User: An exposed tryptophan, with an arginine beside it, marks a largely helical site on plasmid maintenance system killer protein. How does this antibody Fv meet it?

Target: MIASFGDKATRDVFDGTDSKEARSIPKELWRVAHRKLDMLDAARDLMDLRAPPSNHLEKLKGDSAGFWSIRVNEQYRVIFRFANGNADEVRIVDYH

Starting Fv: VH: QVQLQESGPGLVKPSQTLSLTCSFSGFSVDDEYYLTGWIRQPSGKGLEWLAYISSDDEKYYNPSLKSRLTISKDTSKNQVSLKITSVTAADTAVYFCAREDPTGIAYWGQGTLVTVSS VL: DIQMTQSTSSLSASVGDRVTITCRASQRVGFWLAWYQQKPGKAVKLLIYYASNLQSGVPSRFSGSGSGTDYTLTISSLQQEDFATYFCQQDFTDPYTFGQGTKLEIK

Structure prediction before any mutation:
């Protein structure tokens, strides 16, 4: 379950609010990103997110240590903390 | 020009498996960002989403029907298929092939009627 | 499952009328709402996505509004080709669900 969002843009895409912040994420990605967020909201265990394999579930290192990521496309990811069935600080991020 | 065409048996007996095929032209079943799948409409009733499949073989099923549904794709034939097991009269409907793009369910077939009857 | 309710199943109108069709979601879906047009013997047509965005190729007389649980589709000046069944659909979460439809008929 998503317990918190790390920024307004991510929350607005999930909740369906057409804000200036939501538009910082390309509109053509909103549906795919929302589907990934919905998977994250439905997850009871972190390992649920290994399916589908296209999620490329991975643990982040360095400045993002303590976060996991799943893929939206070649450029964008959803990053989050996960504990006790909850996802926290959830963000859609540009990963070049 | 994008076209979707359903092919189905017309008539199926109760307890049998219903098999449907959707053929595509003007796009590939493997195009990224698109989901292809099935929606049905019983006579005089609303639309019911059944299943979608992605280019990466991700499968999304209506939870109320999941135990009876199997969706698959055949990339070489540019086709998506649906099987519904153990059919009853409640499965009588027009079955639509559909494709979701970033705007929504933007592409629909004309539908094929399947009747479940003894 | 999110239930989508269109309280009016049938509506009569004349060419040139302004028509409003309503839809209610059983919970908040934000802009994750679409409107479709269905005519007998034809493919279903996407009209409105993200609650208010007009799909390419759809006439500007169609518009959508709403952002919480209550949504409307408006046809500003009804044309002969607009007599059809219209339904809303939420794409907020699986399973996608549809309203029962509103049939728009000639008066």
């Amino acid at each position: 379950m998503i317990a918190s969002f790390g920024d307004k843009a991510t929350r607005d895409v999930f909740d369906g609010t057409d804000s200036k912040e939501a538009r910082s994420i390309p509109k053509e990605l909103w549906r795919v990103a929302h589907r990934k967020l919905d998977m994250l909201d439905a997850a009871r265990d972190l390992m649920d997110l290994r399916a589908p394999p296209s999620n490329h579930l991975e643990k982040l290192k360095g400045d993002s240590a303590g976060f996991w990521s799943i893929r939206v496309n070649e450029q964008y990811r959803v990053i989050f903390r996960f504990a006790n069935g909850n996802a926290d600080e959830v963000r859609i991020v540009d990963y070049h | 020009q994008v076209q979707l065409q359903e092919s189905g048996p017309g008539l199926v007996k109760p307890s049998q498996t219903l098999s449907l095929t959707c053929s595509f032209s003007g796009f590939s079943v493997d195009d990224e960002y698109y989901l292809t799948g099935w929606i049905r409409q019983p006579s005089g009733k609303g639309l019911e989403w059944l299943a979608y499949i992605s280019s990466d073989d991700e499968k999304y099923y209506n939870p109320s029907l999941k135990s009876r549904l199997t969706i698959s794709k055949d990339t070489s034939k540019n086709q998506v298929s649906l099987k519904i097991t153990s059919v009853t009269a409640a499965d009588t409907a027009v079955y639509f092939c559909a494709r979701e793009d970033p705007t929504g369910i933007a592409y629909w077939g004309q539908g094929t009627l399947v009747t479940v009857s003894s | 499952d999110i239930q989508m309710t269109q309280s009016t199943s049938s509506l009569s109108a004349s060419v040139g009328d302004r028509v409003t069709i309503t839809c209610r979601a059983s919970q908040r879906v934000g802009f994750w709402l679409a409107w479709y047009q269905q005519k007998p013997g034809k493919a279903v047509k996407l009209l409105i996505y993200y609650a208010s965005n007009l799909q390419s190729g759809v006439p500007s007389r169609f518009s959508g509004s709403g952002s919480g649980t209550d949504y409307t589709l408006t046809i500003s000046s009804l044309q002969q080709e607009d007599f059809a069944t219209y339904f809303c659909q939420q794409d907020f979460t699986d399973p996608y669900t549809f309203g029962q439809g509103t049939k728009l008929e000639i008066k």

Advisor: All structures and binding outcomes here are computed predictions, and none comes from an assay. Numbering runs sequentially along each chain, following no antibody scheme.

Light-chain Phe31, Trp32 and Tyr50 gather around target Trp30. Light-chain Asp91 forms a salt bridge with target Arg31, and heavy-chain Glu100 forms one with target Arg35. Each candidate is compared with the parent sequence, meaning the best design so far.

User: What does light-chain phenylalanine 92 to lysine do in CDR-L3?

Advisor: It ranks higher and becomes the parent sequence. Lysine gives up the ring's contact with target Phe14, but still lies against target Asp15 and keeps the backbone hydrogen bond to His34. Nearby, target Asp38 loses both a hydrogen bond from light-chain Thr93 and an unfavorable approach by light-chain Asp94. A polar residue may suit this acidic neighborhood better.

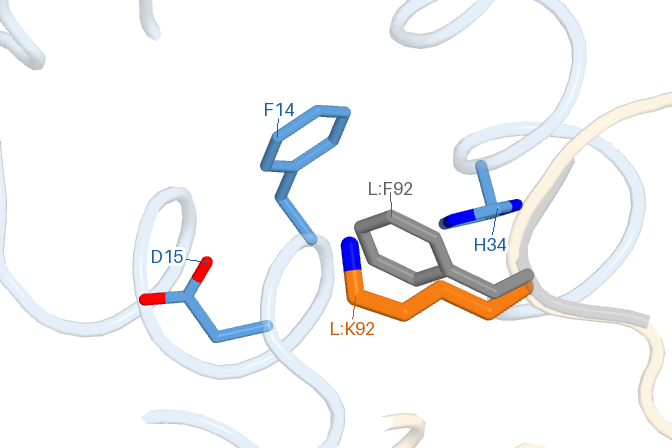
Light-chain phenylalanine 92 (gray) to lysine (orange), with target Phe14, Asp15 and His34 in blue. These views use one predicted model apiece and draw its polar contacts as dashes; the text follows the consensus of the predictions, so the two can differ.

User: And light-chain phenylalanine 31 to asparagine, in CDR-L1?

Advisor: It is predicted to bind worse, so phenylalanine stays. The ring covers target Gly16, Thr17, Asp18 and Trp30. Asparagine hydrogen-bonds to target Thr17 but reaches neither Asp18 nor Trp30, and light-chain Trp32 also loses touch with that tryptophan. The new bond apparently cannot repay the lost packing.

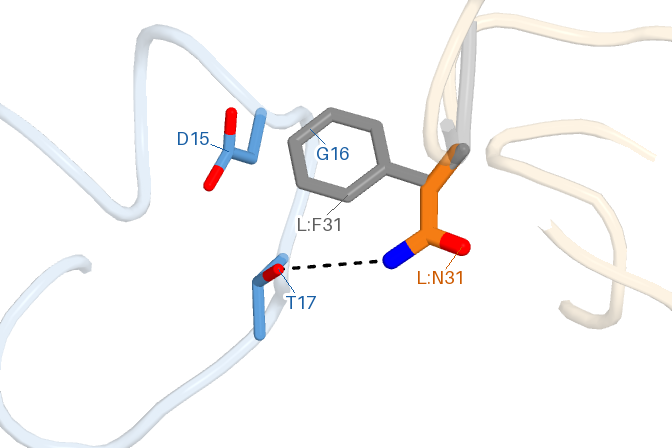
Light-chain phenylalanine 31 to asparagine near target Asp15, Gly16 and Thr17, with the parent overlaid on the new pose.

User: What about heavy-chain aspartate 56 to glycine and glutamate 100 to arginine, with light-chain phenylalanine 31 to tyrosine?

Advisor: This candidate ranks far lower and is dropped. It has no reliable pose, so its contacts are unknown. In the parent, heavy-chain Asp56 in CDR-H2 only grazes target Ser54, while Glu100 in CDR-H3 pairs with target Arg35 and rests against Arg31. Another arginine there plausibly causes repulsion, though the edits cannot be judged separately.

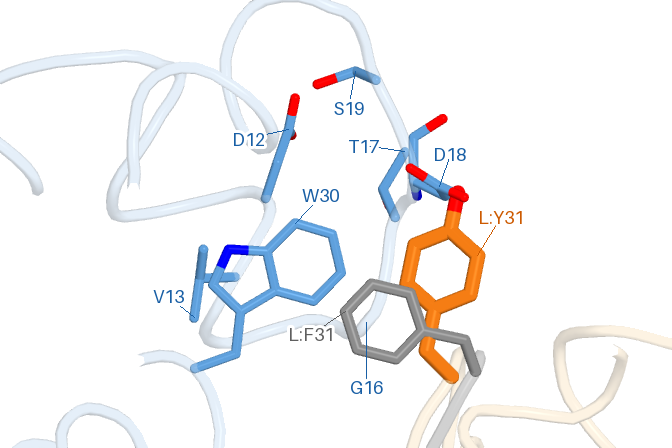
Light-chain phenylalanine 31 to tyrosine, placed on the parent's pose near target Gly16, Thr17, Asp18 and Trp30.

User: How about heavy-chain glutamate 58 to glutamine and proline 102 to serine, with light-chain aspartate 94 to asparagine?

Advisor: The modelled interaction gets stronger, and all three edits enter the parent sequence. In CDR-H2, Glu58 hardly reaches target Pro52, whereas glutamine settles against both Pro52 and Met39. Heavy-chain Ser102 keeps proline's contacts, and light-chain Asn94 has no stable partner, where aspartate skimmed target Asp38. Target Arg35 also gains hydrogen bonds with heavy-chain Tyr60 and light-chain Asp91. Removing poorly placed negative charges may help, but no single edit can take the credit.

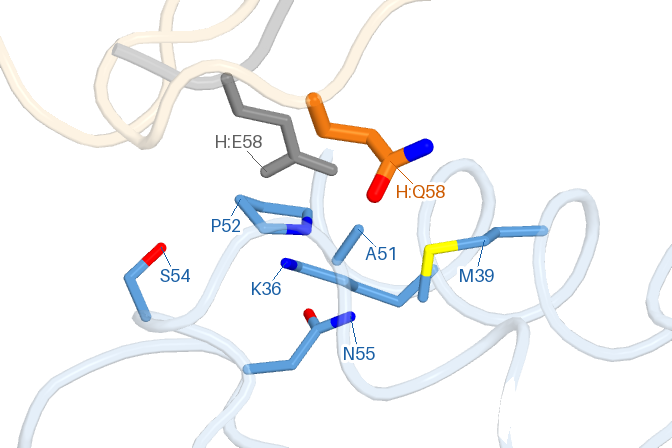
Heavy-chain glutamate 58 to glutamine, near target Lys36, Met39, Pro52 and Ser54.

User: What follows from light-chain arginine 28 to histidine, in CDR-L1?

Advisor: It ranks about level, and arginine stays. Histidine keeps the hydrogen bond to the backbone of target Asp15 and loses the one to Thr17, which therefore seems dispensable.

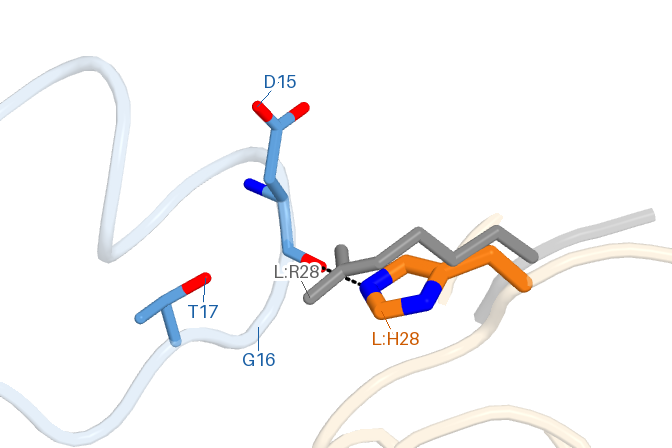
Light-chain arginine 28 to histidine, beside target Asp15, Gly16 and Thr17.

User: And heavy-chain aspartate 31 to glutamate, in CDR-H1?

Advisor: Predicted binding is essentially unchanged, so the parent stands. Neither acid makes a lasting contact with the target, so the extra length has little to act on.

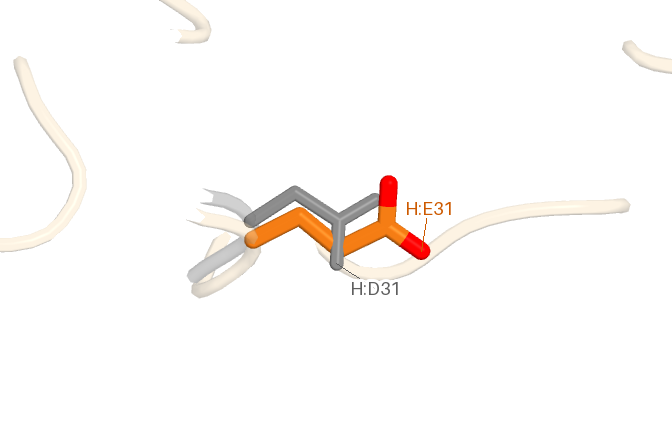
Heavy-chain aspartate 31 to glutamate, with no target residue near enough to draw.

User: In the same loop, what about heavy-chain tyrosine 33 to histidine?

Advisor: It is comparable by the score and is not adopted. Tyrosine lies against target Leu29, Val32 and Asn73 and hydrogen-bonds to Asn73. The smaller ring loses that bond and the Leu29 contact, apparently at little cost.

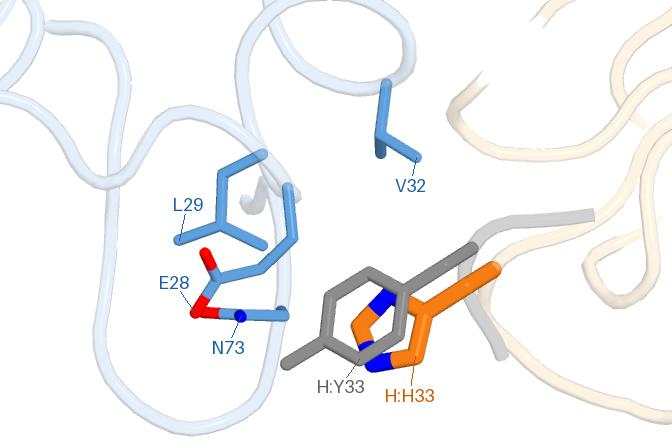
Heavy-chain tyrosine 33 to histidine, with target Glu28, Leu29, Val32 and Asn73.

User: How does heavy-chain tyrosine 60 to threonine fare in CDR-H2?

Advisor: The modelled interaction holds about steady, and tyrosine remains. Tyrosine leans on target Arg35 and hydrogen-bonds to its backbone, while threonine makes no consistent contact. The other binder residues around that arginine may be enough.

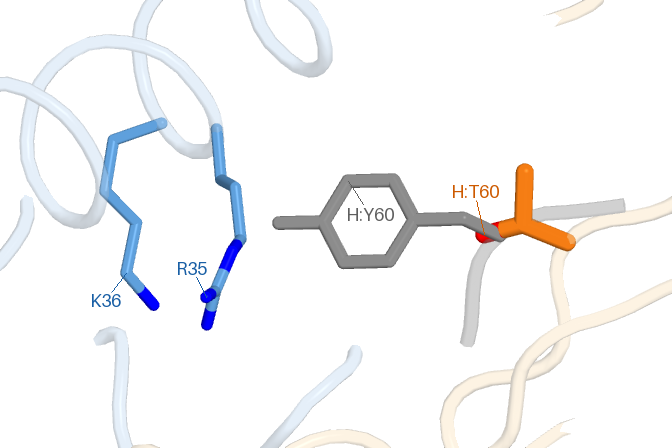
Heavy-chain tyrosine 60 to threonine, near target Arg35 and Lys36.

User: Suppose heavy-chain tyrosine 33 to histidine and tyrosine 60 to threonine come together with light-chain aspartate 91 to serine?

Advisor: The candidate ranks about the same, leaving the parent in place. Both edited heavy-chain positions disengage, and in CDR-L3 the salt bridge to target Arg31 becomes a serine hydrogen bond. Heavy-chain Glu100 also loses its salt bridges to target Arg31 and Arg35. The contacts do not explain why so much loss is tolerated.

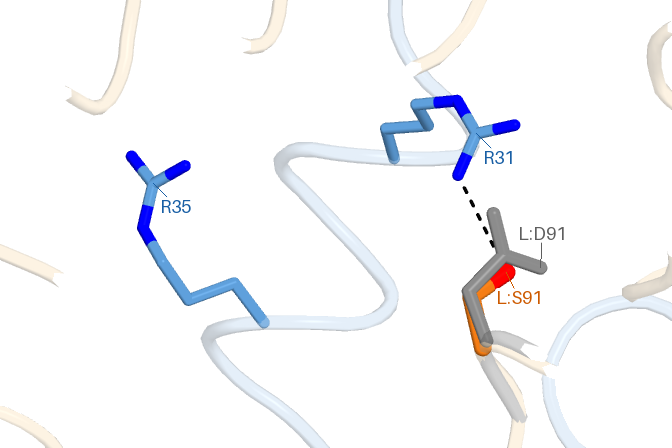
Light-chain aspartate 91 to serine, with target Arg31 and Arg35.

User: What about light-chain phenylalanine 31 to tryptophan, tyrosine 50 to asparagine and lysine 92 to arginine?

Advisor: The combination is far inferior by the score and is discarded. The new tryptophan adds contacts with target Val13 and Ala22, and the arginine adds a salt bridge to target Asp15. In CDR-L2, asparagine trades tyrosine's packing against target Trp30 for a hydrogen bond to Arg31. Losing that aromatic cover or accommodating bulkier residues could be responsible, but neither is isolated. Added contacts need not improve a prediction.

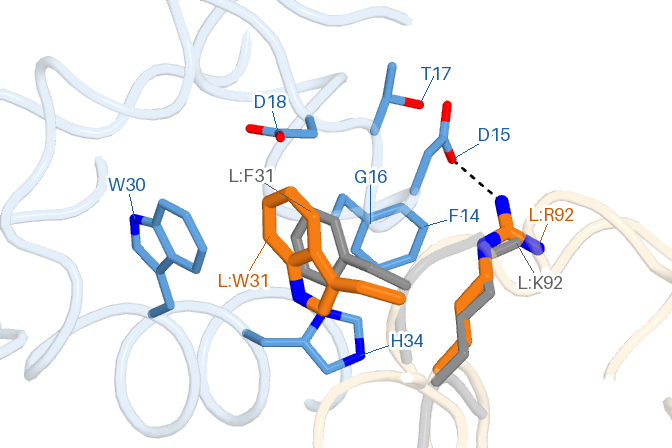
Light-chain phenylalanine 31 to tryptophan and lysine 92 to arginine, around target Asp15, Gly16, Trp30 and His34.

User: And light-chain asparagine 53 to leucine, in CDR-L2?

Advisor: It is predicted to bind about equally, so asparagine stays. Either side chain merely brushes target Lys27, probably leaving leucine little surface to bury.

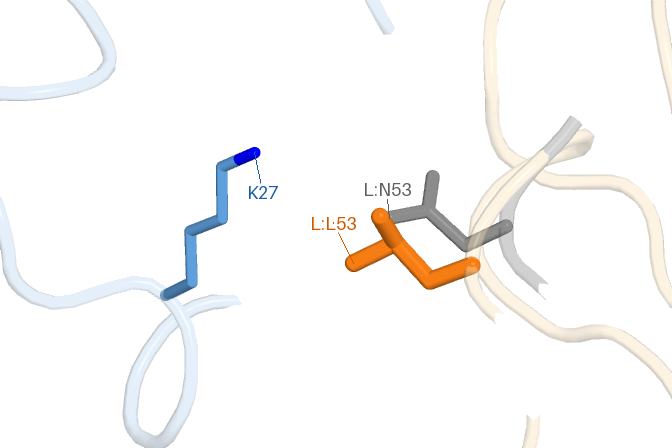
Light-chain asparagine 53 to leucine, beside target Lys27.

User: What happens with heavy-chain tyrosine 33 to phenylalanine, aspartate 101 to tyrosine and glycine 104 to proline?

Advisor: The modelled interaction gets weaker, and the parent is kept. Phenylalanine preserves the packing but cannot hydrogen-bond to target Asn73, a loss tolerated with histidine. In CDR-H3, positions 101, 102 and 103 all lose their backbone hydrogen bonds to target Arg31, and proline lacks glycine's faint contact with it. A bulky tyrosine or rigid proline may reshape the loop, although the cause is not isolated.

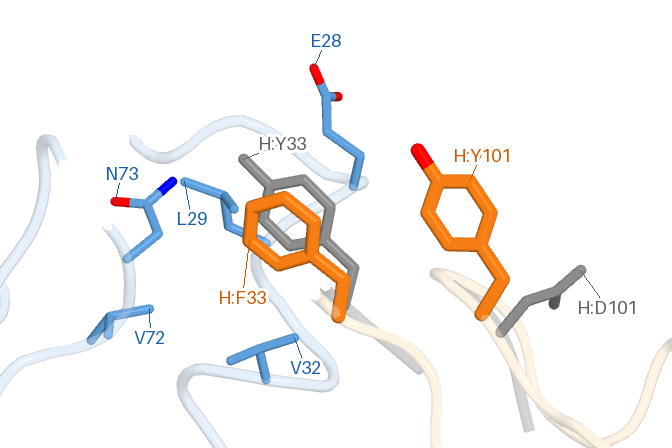
Heavy-chain tyrosine 33 to phenylalanine and aspartate 101 to tyrosine, with target Glu28, Leu29, Val32 and Asn73.

User: What does heavy-chain glutamate 32 to arginine do in CDR-H1?

Advisor: The ranking hardly moves, and the edit is not kept. Glutamate sits at the fringe of target Arg71, Asn73 and Glu74, while arginine forms a salt bridge with Glu74. At the rim, competition from water may make such a pair worth little.

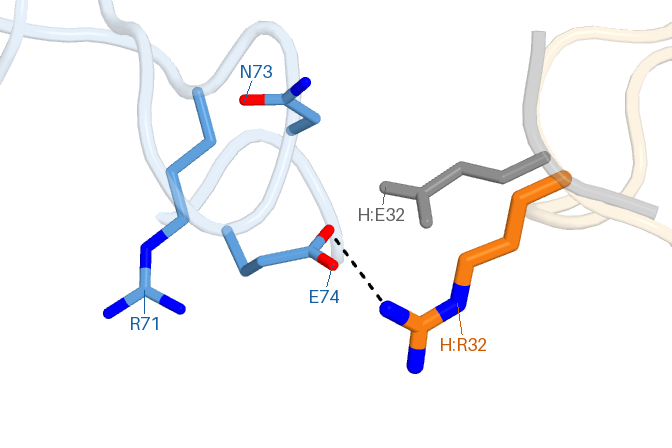
Heavy-chain glutamate 32 to arginine, near target Arg71, Asn73 and Glu74.

User: And light-chain lysine 92 to histidine?

Advisor: It is roughly equal by the score, so lysine remains. Histidine exchanges the contacts with target Asp15 and His34 for a hydrogen bond to the backbone of Phe14. Since histidine is mostly neutral, lysine's advantage over phenylalanine may owe more to polarity than to charge.

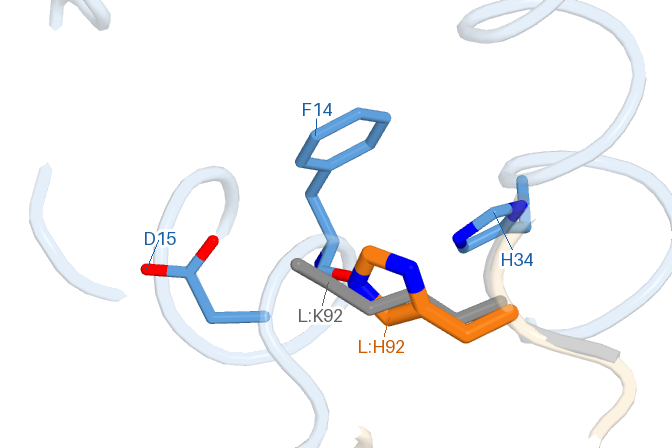
Light-chain lysine 92 to histidine, with target Phe14, Asp15 and His34.

User: How about heavy-chain glutamine 58 to isoleucine, with light-chain tryptophan 32 to leucine and lysine 92 to glycine?

Advisor: This candidate is predicted to bind worse and is set aside. Light-chain Trp32 spans target Val13, Gly16, Trp30, Arg31 and His34, of which leucine reaches only Arg31 and His34. Isoleucine loses target Met39, glycine loses target Asp15, and heavy-chain Asp56 loses its salt bridge to target Lys36. Thinner packing is a likely cause, with each edit's share unknown.

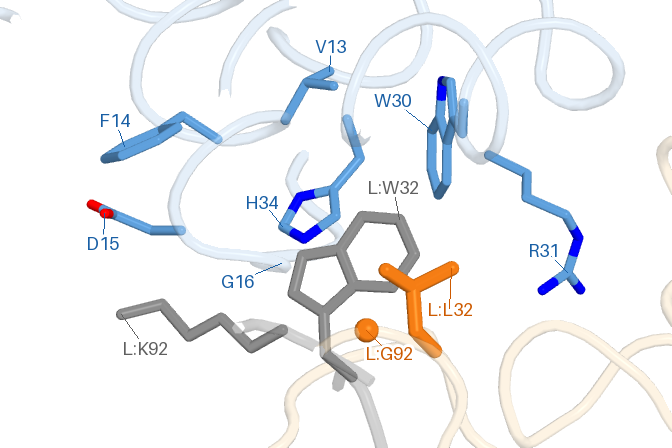
Light-chain tryptophan 32 to leucine and lysine 92 to glycine, among target Val13, Asp15, Trp30, Arg31 and His34.

User: What about light-chain glycine 30 to asparagine, in CDR-L1?

Advisor: It ranks lower, so glycine stays. Glycine scarcely meets target Asp15 and Gly16, whereas asparagine presses against both and hydrogen-bonds to the Asp15 backbone. These gains do not explain the outcome; perhaps the loop needs glycine's backbone freedom.

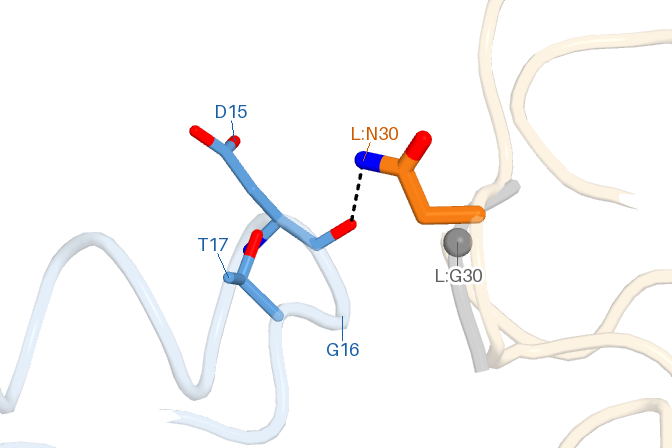
Light-chain glycine 30 to asparagine, beside target Asp15, Gly16 and Thr17.

User: And heavy-chain serine 102 to phenylalanine, in CDR-H3?

Advisor: Predicted binding is much the same, and serine is retained. Like serine and proline before it, phenylalanine touches target Glu28 and makes a backbone hydrogen bond to Arg31. The main chain seems to matter more here than the side chain.

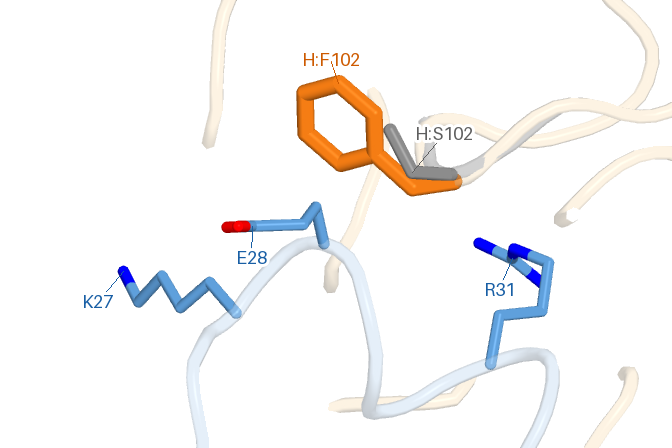
Heavy-chain serine 102 to phenylalanine, with target Lys27, Glu28 and Arg31.

User: What does light-chain tryptophan 32 to isoleucine do?

Advisor: It is predicted to bind far worse, and tryptophan stays. No dependable pose emerges, so new contacts cannot be described. Tryptophan's broad ring bridges target Val13 and Gly16 to the helix bearing Trp30, and hydrogen-bonds to the Val13 backbone. A small aliphatic side chain probably cannot do either, consistent with the leucine candidate.

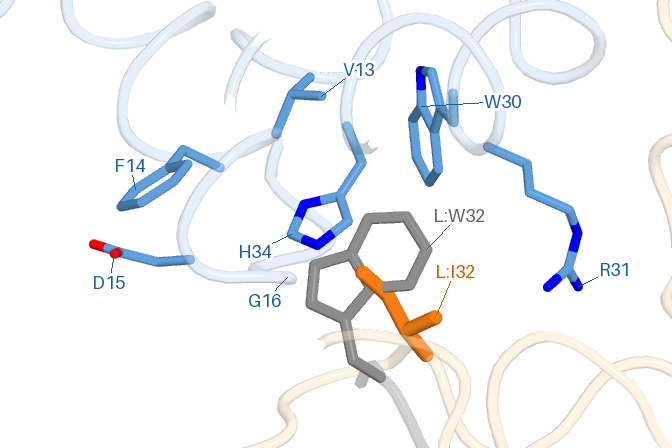
Light-chain tryptophan 32 to isoleucine, among target Val13, Gly16, Trp30, Arg31 and His34.

User: Which design is best overall?

Advisor: It combines heavy-chain glutamate 58 to glutamine and proline 102 to serine with light-chain phenylalanine 92 to lysine and aspartate 94 to asparagine. It ranks far higher than the start, with moderate confidence in its predicted interface.

Final Fv: VH: QVQLQESGPGLVKPSQTLSLTCSFSGFSVDDEYYLTGWIRQPSGKGLEWLAYISSDDQKYYNPSLKSRLTISKDTSKNQVSLKITSVTAADTAVYFCAREDSTGIAYWGQGTLVTVSS VL: DIQMTQSTSSLSASVGDRVTITCRASQRVGFWLAWYQQKPGKAVKLLIYYASNLQSGVPSRFSGSGSGTDYTLTISSLQQEDFATYFCQQDKTNPYTFGQGTKLEIK

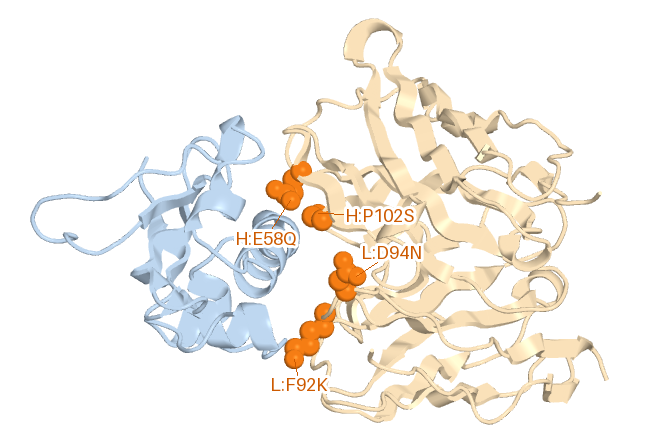
The final complex, with the target pale blue, the binder pale orange and side chains that differ from the start as orange spheres.

User: So what does this target want from a binder?

Advisor: The predictions favor aromatic packing around target Trp30 and Gly16, most clearly from light-chain Trp32 and Phe31, with glycine at light-chain position 30. Light-chain Tyr50 may contribute, though it changes only in a combination.

They also favor a CDR-H3 backbone that hydrogen-bonds to target Arg31. Heavy-chain Glu100 and light-chain Asp91 offer acids to the target arginines, although one candidate loses those salt bridges without clear penalty. A polar residue suits light-chain position 92, and neutral amides at heavy-chain 58 and light-chain 94 are favored as a set with heavy-chain Ser102. Heavy-chain positions 31, 32, 33, 60 and 102 and light-chain positions 28 and 53 tolerate the single edits tried.

The predictions argue against replacing the CDR-L1 rings with smaller nonaromatic residues or enlarging the neighboring glycine. Less directly, they argue against putting positive charge beside target Arg31 and Arg35, or disturbing the CDR-H3 backbone that holds Arg31.